A binder for this site on an ester cyclase from Verrucomicrobiota has to meet two kinds of chemistry at once. The surface, made largely of loops, mixes oily leucine, isoleucine and proline side chains with acidic and polar groups that are costly to pull away from water.

Target sequence: MNSNNKTTVRLLIEEVLNRGNLVVLEEIVHPDYRYTSSTEQMQGIDDLKSFILGFRSAFPNLKISIDEQIGEGTKVCTRISITGTHLGDFLDIPPTGKEIAVQGTIISRLEKGLIIEEWELLDQLLLLQQLGIAPV

Starting minibinder, 63 residues: SSSRRRFFRRRLIIIILAAVLEQYRSGRMSREEARRELEKISRYFGGKDEISERLLEAAEELV

Structure prediction before any mutation:
């Protein structure tokens, strides 16, 4: 059961985020999906879809590597590394041409094999520094 | 949505302002450098909404 949950979270990262496969998204994410980080909140699978499309547009060569996963019960903790080049609008930030390389951790909760809730801590200050928006 | 975009913007502003003010007060950044960083933030986010403007104005008073 925990190995199946870890595999499902891997699919979200590898097939959906890295490859843009939104069909897989519909198969592995609960319609009532919720997401929280310090800068972003999403409610419902349509918010997630819109975010993914925007994120991939802002960073067309986006690559998320899974550094570690730990599963227990209905939860999976995934350590990730994100790389990409800022070539499109990222919300209010026009493209900077800068490279990013940041790390983060996501805790995902699954319900009957579907991802329903996620909490993320990303190195947001480093990201903004790499984009040239925050001081180094 | 408009609400999500405002939430995101305000949180980004706070993160950046905290970094600028901490570096200024610790002596790692001069007043001139701090004011240049505040002007950069204002170019990205100034005029977008009232709360964002108040955050930027408050930070300018602290430098």
């Amino acid at each position: 059961m925990n190995s199946n949950n870890k595999t499902t979270v891997r699919l979200l990262i590898e097939e959906v985020l890295n490859r843009g496969n939104l069909v897989v998204l519909e198969e592995i994410v609960h319609p009532d999906y919720r997401y929280t980080s310090s800068t972003e909140q999403m409610q419902g699978i349509d918010d997630l879809k819109s975010f993914i499309l925007g994120f991939r547009s802002a960073f067309p060569n986006l690559k998320i590597s899974i550094d570690e996963q730990i599963g227990e019960g209905t939860k999976v903790c995934t350590r990730i590394s994100i790389t990409g080049t800022h070539l499109g609008d990222f919300l209010d930030i026009p493209p900077t041409g800068k490279e990013i390389a940041v790390q983060g951790t996501i805790i995902s909760r699954l319900e009957k094999g579907l991802i329903i809730e996620e909490w993320e801590l990303l190195d947001q200050l480093l990201l903004l520094q790499q984009l040239g928006i925050a001081p180094v | 949505s408009s609400s999500r975009r405002r939430f995101f913007r305000r949180r980004l502003i706070i993160i950046i302002l905290a970094a600028v003010l901490e570096q200024y007060r610790s002596g790692r950044m001069s007043r001139e450098e701090a004011r240049r960083e505040l002007e950069k933030i204002s170019r990205y986010f100034g005029g977008k909404d009232e709360i964002s403007e108040r955050l930027l104005e408050a930070a300018e008073e602290l430098v």

All structures and binding outcomes here are computed, not measured. Each variant mutates the parent, meaning the best binder so far.

## Variant 1: Tyr44Leu

Q: Binder Tyr44, in helix 2, rests on target Pro94 and Ile133. Is Tyr44Leu an upgrade for binding?

A: Yes, it is a predicted upgrade, and becomes the parent. Leucine keeps both contacts, so a smaller, aliphatic side chain may simply fit this nonpolar patch better.

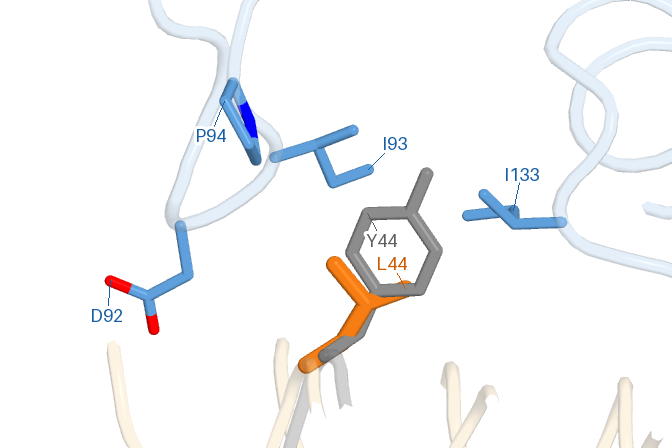
Tyr44Leu (old side chain gray, new orange) beside target Asp92, Ile93, Pro94 and Ile133 (blue). Throughout, dashed lines are the polar contacts of just the one model drawn; the text counts only contacts that most of the models share.

## Variant 2: Ile15Gln

Q: Binder Ile15, in helix 1, lies against target Leu125 and Leu128. Would Ile15Gln hurt the binder's grip?

A: Yes, predicted binding weakens. Glutamine hydrogen-bonds to target Gln124 and keeps Leu125 but loses Leu128, while binder Arg4 and Phe7 also lose contacts. The new bond apparently cannot repay the lost hydrophobic packing.

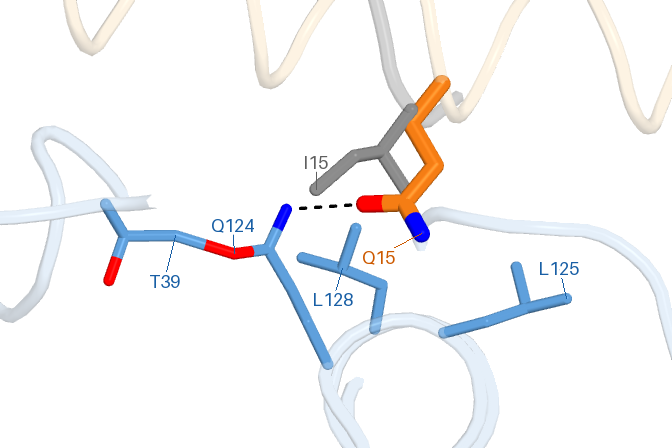
Ile15Gln with target Gln124, Leu125 and Leu128.

## Variant 3: Glu37Trp

Q: Binder Glu37, in helix 2, only grazes target Pro135. True or false: Glu37Trp binds less tightly than the parent.

A: False; it is predicted to bind far more tightly, and is carried forward. Tryptophan spans target Gly132, Ile133, Ala134 and Pro135. Its broad ring probably buries nonpolar surface that glutamate leaves exposed.

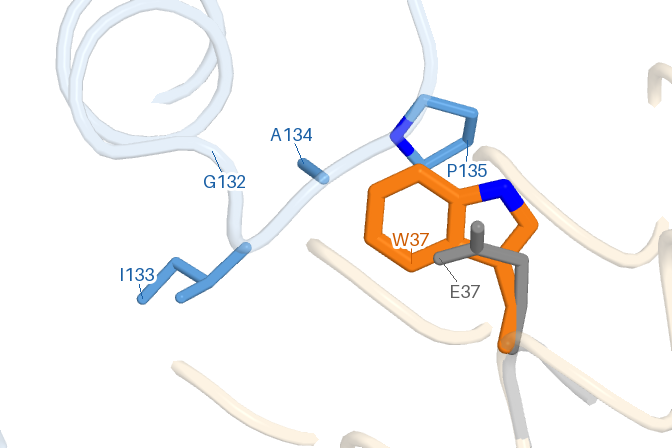
Glu37Trp alongside target Gly132 through Pro135.

## Variant 4: Ala18Asp

Q: Binder Ala18, in helix 1, has no lasting target contact. What consequence does Ala18Asp have?

A: Modelled binding becomes weaker. Aspartate finds no partner either, and binder Phe8, Trp37 and Phe45 each lose a contact. As a poor helix former, it may disturb the interface indirectly.

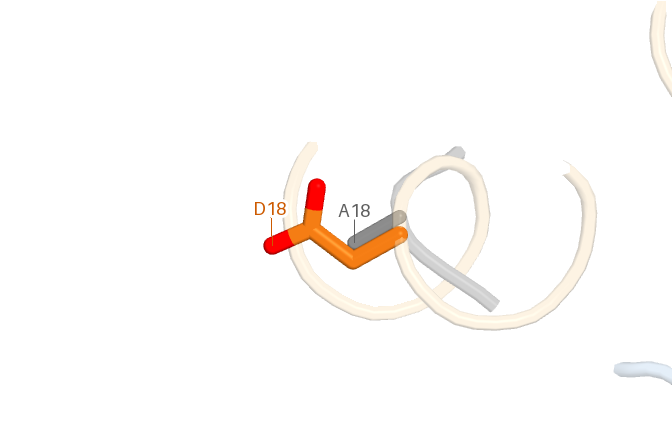
Ala18Asp, with no target residue near enough to draw.

## Variant 5: Lys40Gln

Q: Binder Lys40, in helix 2, hydrogen-bonds to the backbone of target Gly132. Is Lys40Gln a neutral change?

A: Yes, it is predicted to be about neutral, so the parent stays. Glutamine makes the same bond, suggesting that an uncharged donor suffices.

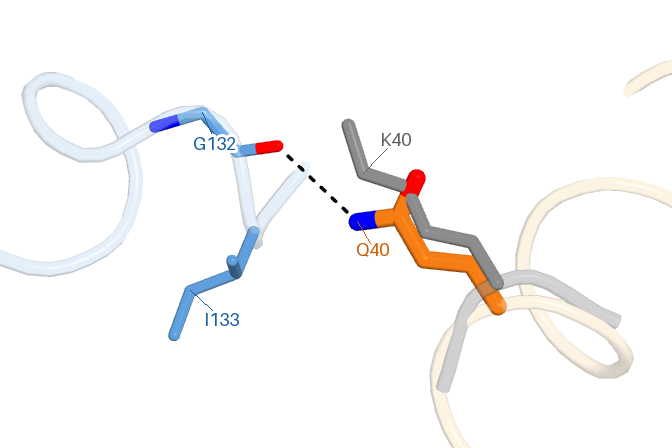
Lys40Gln near target Gly132 and Ile133.

## Variant 6: Arg9Lys

Q: Binder Arg9, in helix 1, forms a salt bridge with target Asp92. Should I prioritize Arg9Lys?

A: No; predicted binding falls sharply. Lysine keeps the bridge and binder Arg4 gains contacts, but binder Arg5 loses target Leu91 and binder Phe7 loses target Glu40. Arginine's longer reach and forked tip may support a geometry that charge alone cannot.

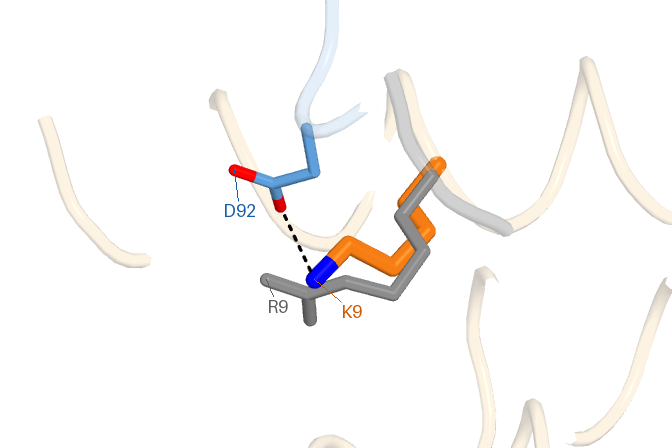
Arg9Lys with target Asp92.

## Variant 7: Leu44Lys

Q: Binder Leu44 touches target Pro94 and Ile133. Is Leu44Lys an upgrade over the parent?

A: No, it is a predicted downgrade. Lysine retains only Ile133, and binder Arg5 and Trp37 lose contacts. A charged tip likely suits this oily patch less than leucine's branched end does.

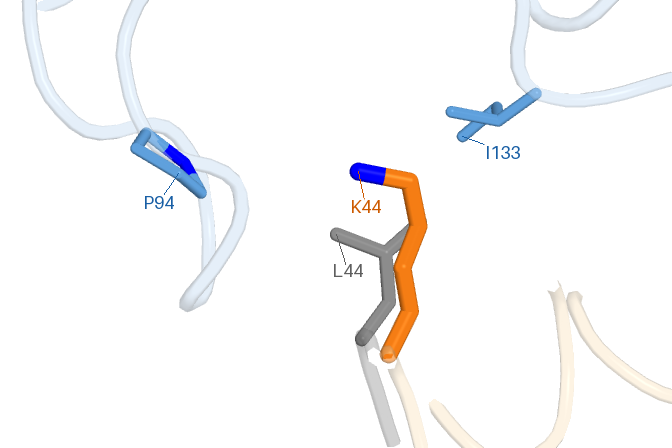
Leu44Lys beside target Pro94 and Ile133.

## Variant 8: Trp37Ile

Q: Binder Trp37 covers target Gly132 through Pro135. Would Trp37Ile loosen the binder's hold?

A: Yes, it is expected to weaken binding greatly. Isoleucine merely brushes target Ile133 and Pro135. Since glutamate also does poorly here, the position seems to need breadth as well as hydrophobicity.

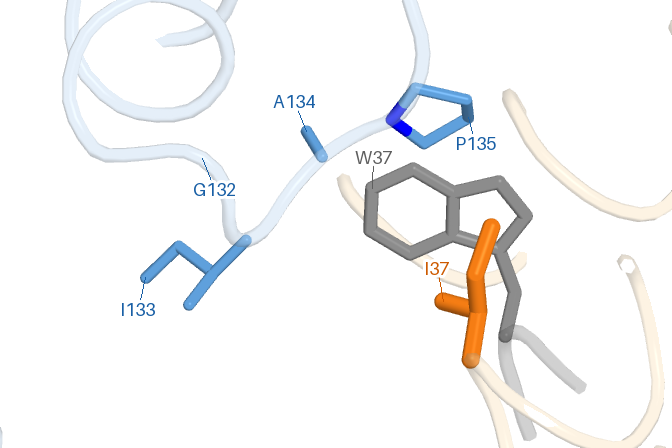
Trp37Ile alongside target Gly132 through Pro135.

## Variant 9: Lys48Arg

Q: Binder Lys48, in a loop, has no consistent target partner. True or false: Lys48Arg binds less tightly than the parent.

A: False; computed binding is roughly equal, and Lys48 stays. Arginine adds a salt bridge to target Asp92, perhaps of little value because binder Arg5 and Arg9 already pair with that carboxylate.

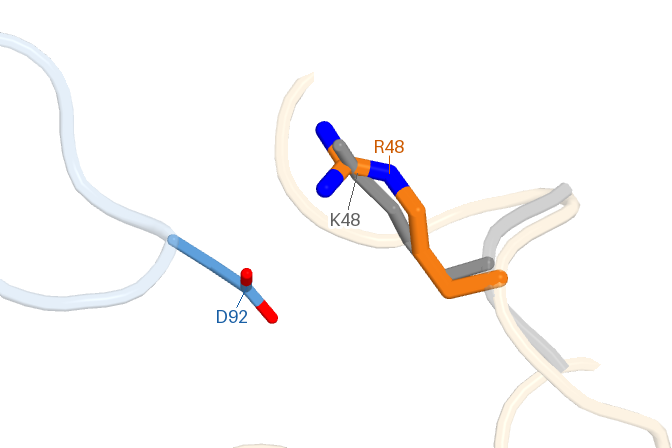
Lys48Arg with target Asp92.

## Variant 10: Phe7Ala and Arg11Gln

Q: In binder helix 1, Phe7 lies across target Thr39, Glu40 and Gln41, while Arg11 touches Thr39 and hydrogen-bonds to the target's Ser38 backbone. What do Phe7Ala and Arg11Gln together do to binding?

A: Predicted binding becomes weaker. Alanine has no stable target contact, and glutamine keeps Thr39 without the hydrogen bond. Either loss could be responsible.

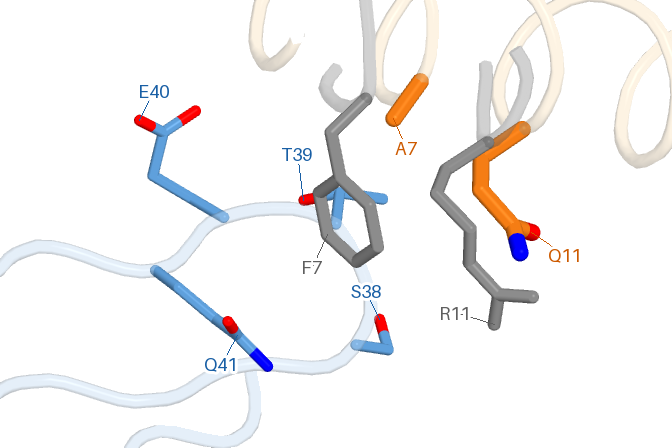
Phe7Ala and Arg11Gln near target Ser38 through Gln41.

## Variant 11: Phe7Arg and Val20Thr

Q: Binder Phe7 covers target Thr39 through Gln41, and Val20, farther along helix 1, meets target Pro135. Is Phe7Arg with Val20Thr neutral?

A: No, the pair is predicted to be highly detrimental. Arginine only skims Gln41, and threonine scarcely reaches Pro135. Both trade nonpolar packing for polarity, a plausible cost, but their shares cannot be separated.

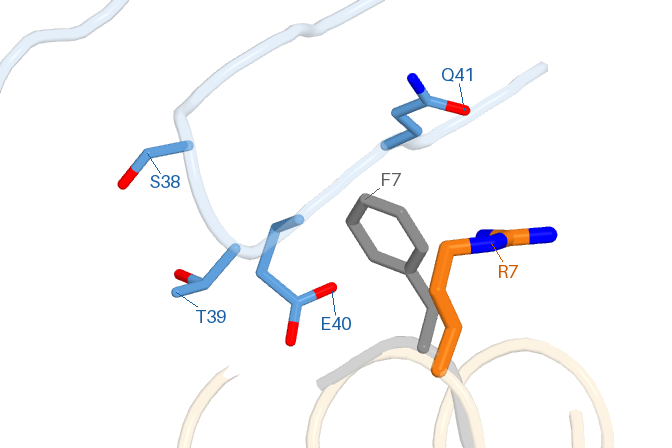
Phe7Arg near target Ser38 through Gln41.

## Variant 12: Ile16Met

Q: Binder Ile16, in helix 1, nestles against target Leu128, Ile133 and Ala134. Does Ile16Met deserve priority?

A: No; modelled binding drops steeply. Methionine keeps only Ile133, and binder Arg5 and Phe7 lose contacts. A flexible, unbranched chain probably fills this space less well, despite being hydrophobic.

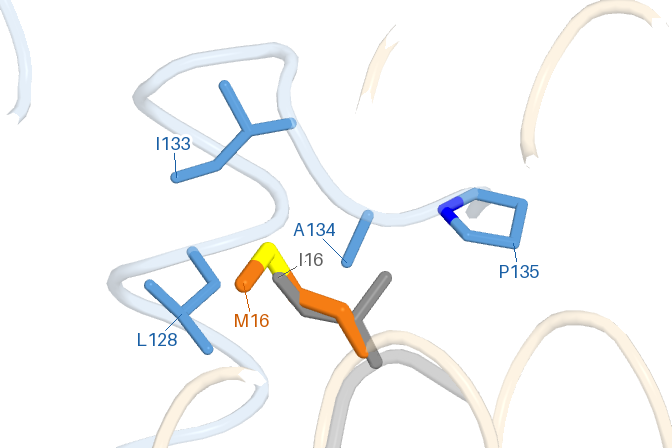
Ile16Met with target Leu128, Ile133, Ala134 and Pro135.

## Variant 13: Arg5Glu and Phe45Glu

Q: Binder Arg5, in helix 1, touches target Leu91, hydrogen-bonds to its backbone and forms a salt bridge with target Asp92. Binder Phe45, in helix 2, also contacts Asp92. Is Arg5Glu with Phe45Glu an upgrade?

A: No, it is a large predicted downgrade. Glu5 puts negative charge beside Asp92, Glu45 disengages, and binder Phe8, Trp37 and Lys40 lose contacts. Repulsion and lost packing may both contribute.

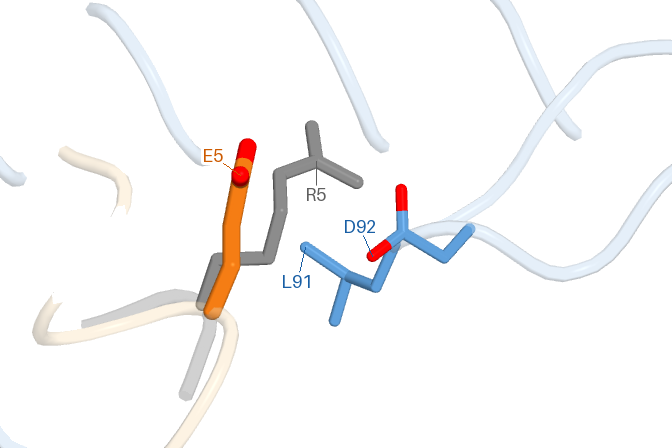
Arg5Glu beside target Leu91 and Asp92.

## Variant 14: Gln23Leu and Met29Leu

Q: Binder Gln23, in helix 1, and Met29, in the following loop, both touch target Pro135. Gln23 also hydrogen-bonds to the backbone of target Val136. Would Gln23Leu with Met29Leu hurt binding?

A: Yes, the predicted grip weakens. Leu23 keeps Pro135 but cannot make the hydrogen bond, and Leu29 loses regular contact. The cost could come from either mutation or both.

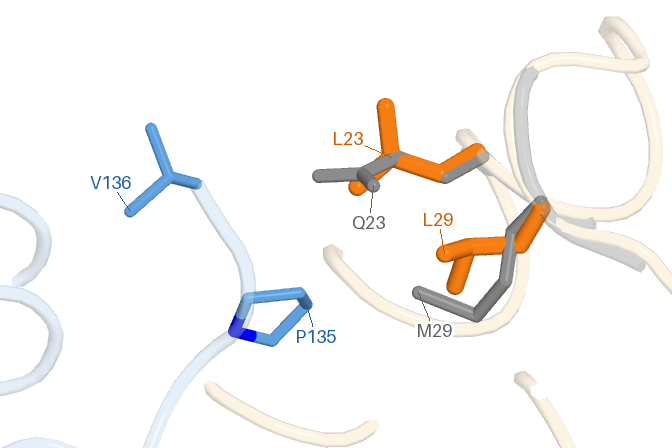
Gln23Leu and Met29Leu with target Pro135 and Val136.

## Variant 15: Leu44Phe

Q: Binder Leu44 sits against target Pro94 and Ile133. True or false: Leu44Phe binds less tightly than the parent.

A: True; it is predicted to bind far less tightly. Both contacts remain, and binder Arg4 even gains a salt bridge to target Asp47, so contacts do not explain the drop. Tyrosine also trails leucine, suggesting that aromatic rings fit awkwardly here.

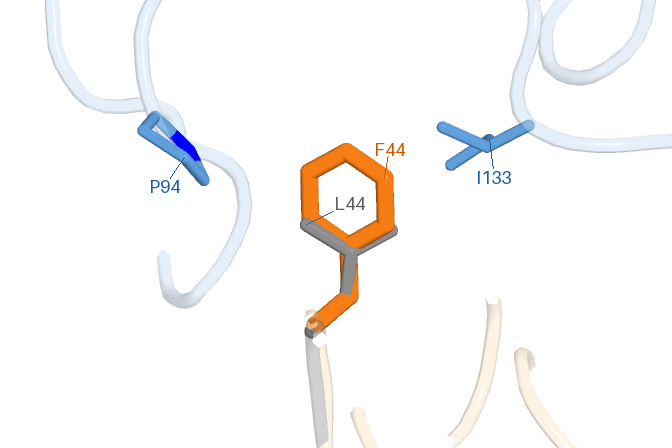
Leu44Phe beside target Pro94 and Ile133.

## Variant 16: Phe7Gln

Q: Binder Phe7 rests on target Thr39, Glu40 and Gln41. What consequence does Phe7Gln have?

A: Computed binding becomes weaker. Glutamine holds none of those contacts, and binder Arg5 and Phe8 each lose one. As with alanine and arginine, it seems unable to replace a flat ring lying across this polar stretch.

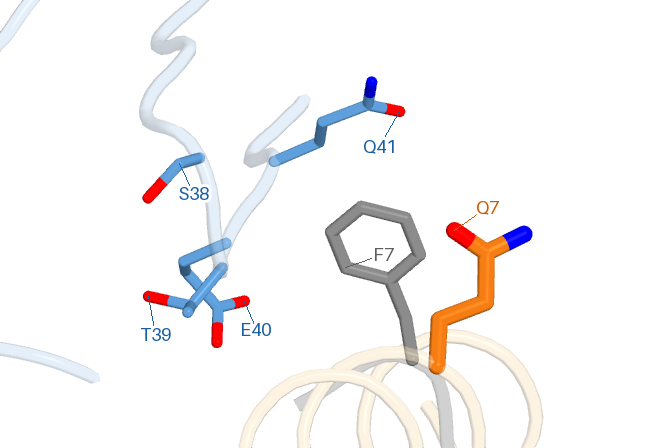
Phe7Gln near target Ser38 through Gln41.

## Variant 17: Leu12Val and Glu22Arg

Q: In binder helix 1, Leu12 contacts target Ile93 and Leu128, while Glu22 has no regular target partner. Is Leu12Val with Glu22Arg neutral?

A: No, the pair is predicted to be beneficial, and becomes the parent. Valine keeps only Leu128, and Arg22 remains unengaged. Binder Arg4 gains target Phe51, while binder Ile16 loses Leu128. These shifts do not clearly explain the gain, and neither mutation can take sole credit.

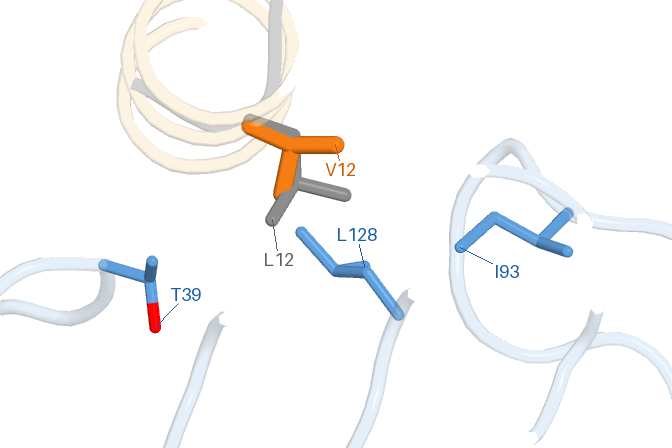
Leu12Val with target Thr39, Ile93 and Leu128.

## What this target wants

The best design combines Leu12Val, Glu22Arg, Glu37Trp and Tyr44Leu. Its interface is confidently modelled, and its predicted binding is far better than the starting design's.

Final sequence: SSSRRRFFRRRVIIIILAAVLRQYRSGRMSREEARRWLEKISRLFGGKDEISERLLEAAEELV

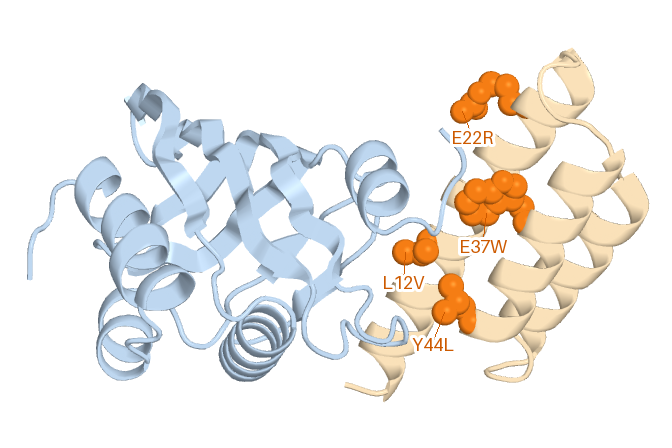
The final complex, with the target pale blue, the binder pale orange and the mutated side chains as orange spheres.

Against the target's nonpolar surface, the predictions favor carefully matched shapes on the binder: broad Trp37 over target Ile133 through Pro135, branched Ile15 and Ile16, and aliphatic Leu44 against target Pro94 and Ile133. Around target Asp92 they favor arginine at binder position 9 and keeping Arg5 and Phe45, which are tested only together. Binder Phe7 supplies a ring for target Thr39 through Gln41.

The best model also retains hydrogen bonds to the target backbone from binder Arg11, Gln23 and Lys40, with glutamine serving about equally at 40. In the binder, the predictions argue against acidic residues facing target Asp92, aspartate at 18, aromatics or lysine at 44, a smaller residue at 37, and polar replacements at 7 or 15. Even mild-looking swaps such as Arg9Lys and Ile16Met carry large predicted costs, so side-chain shape deserves as much attention as chemical class.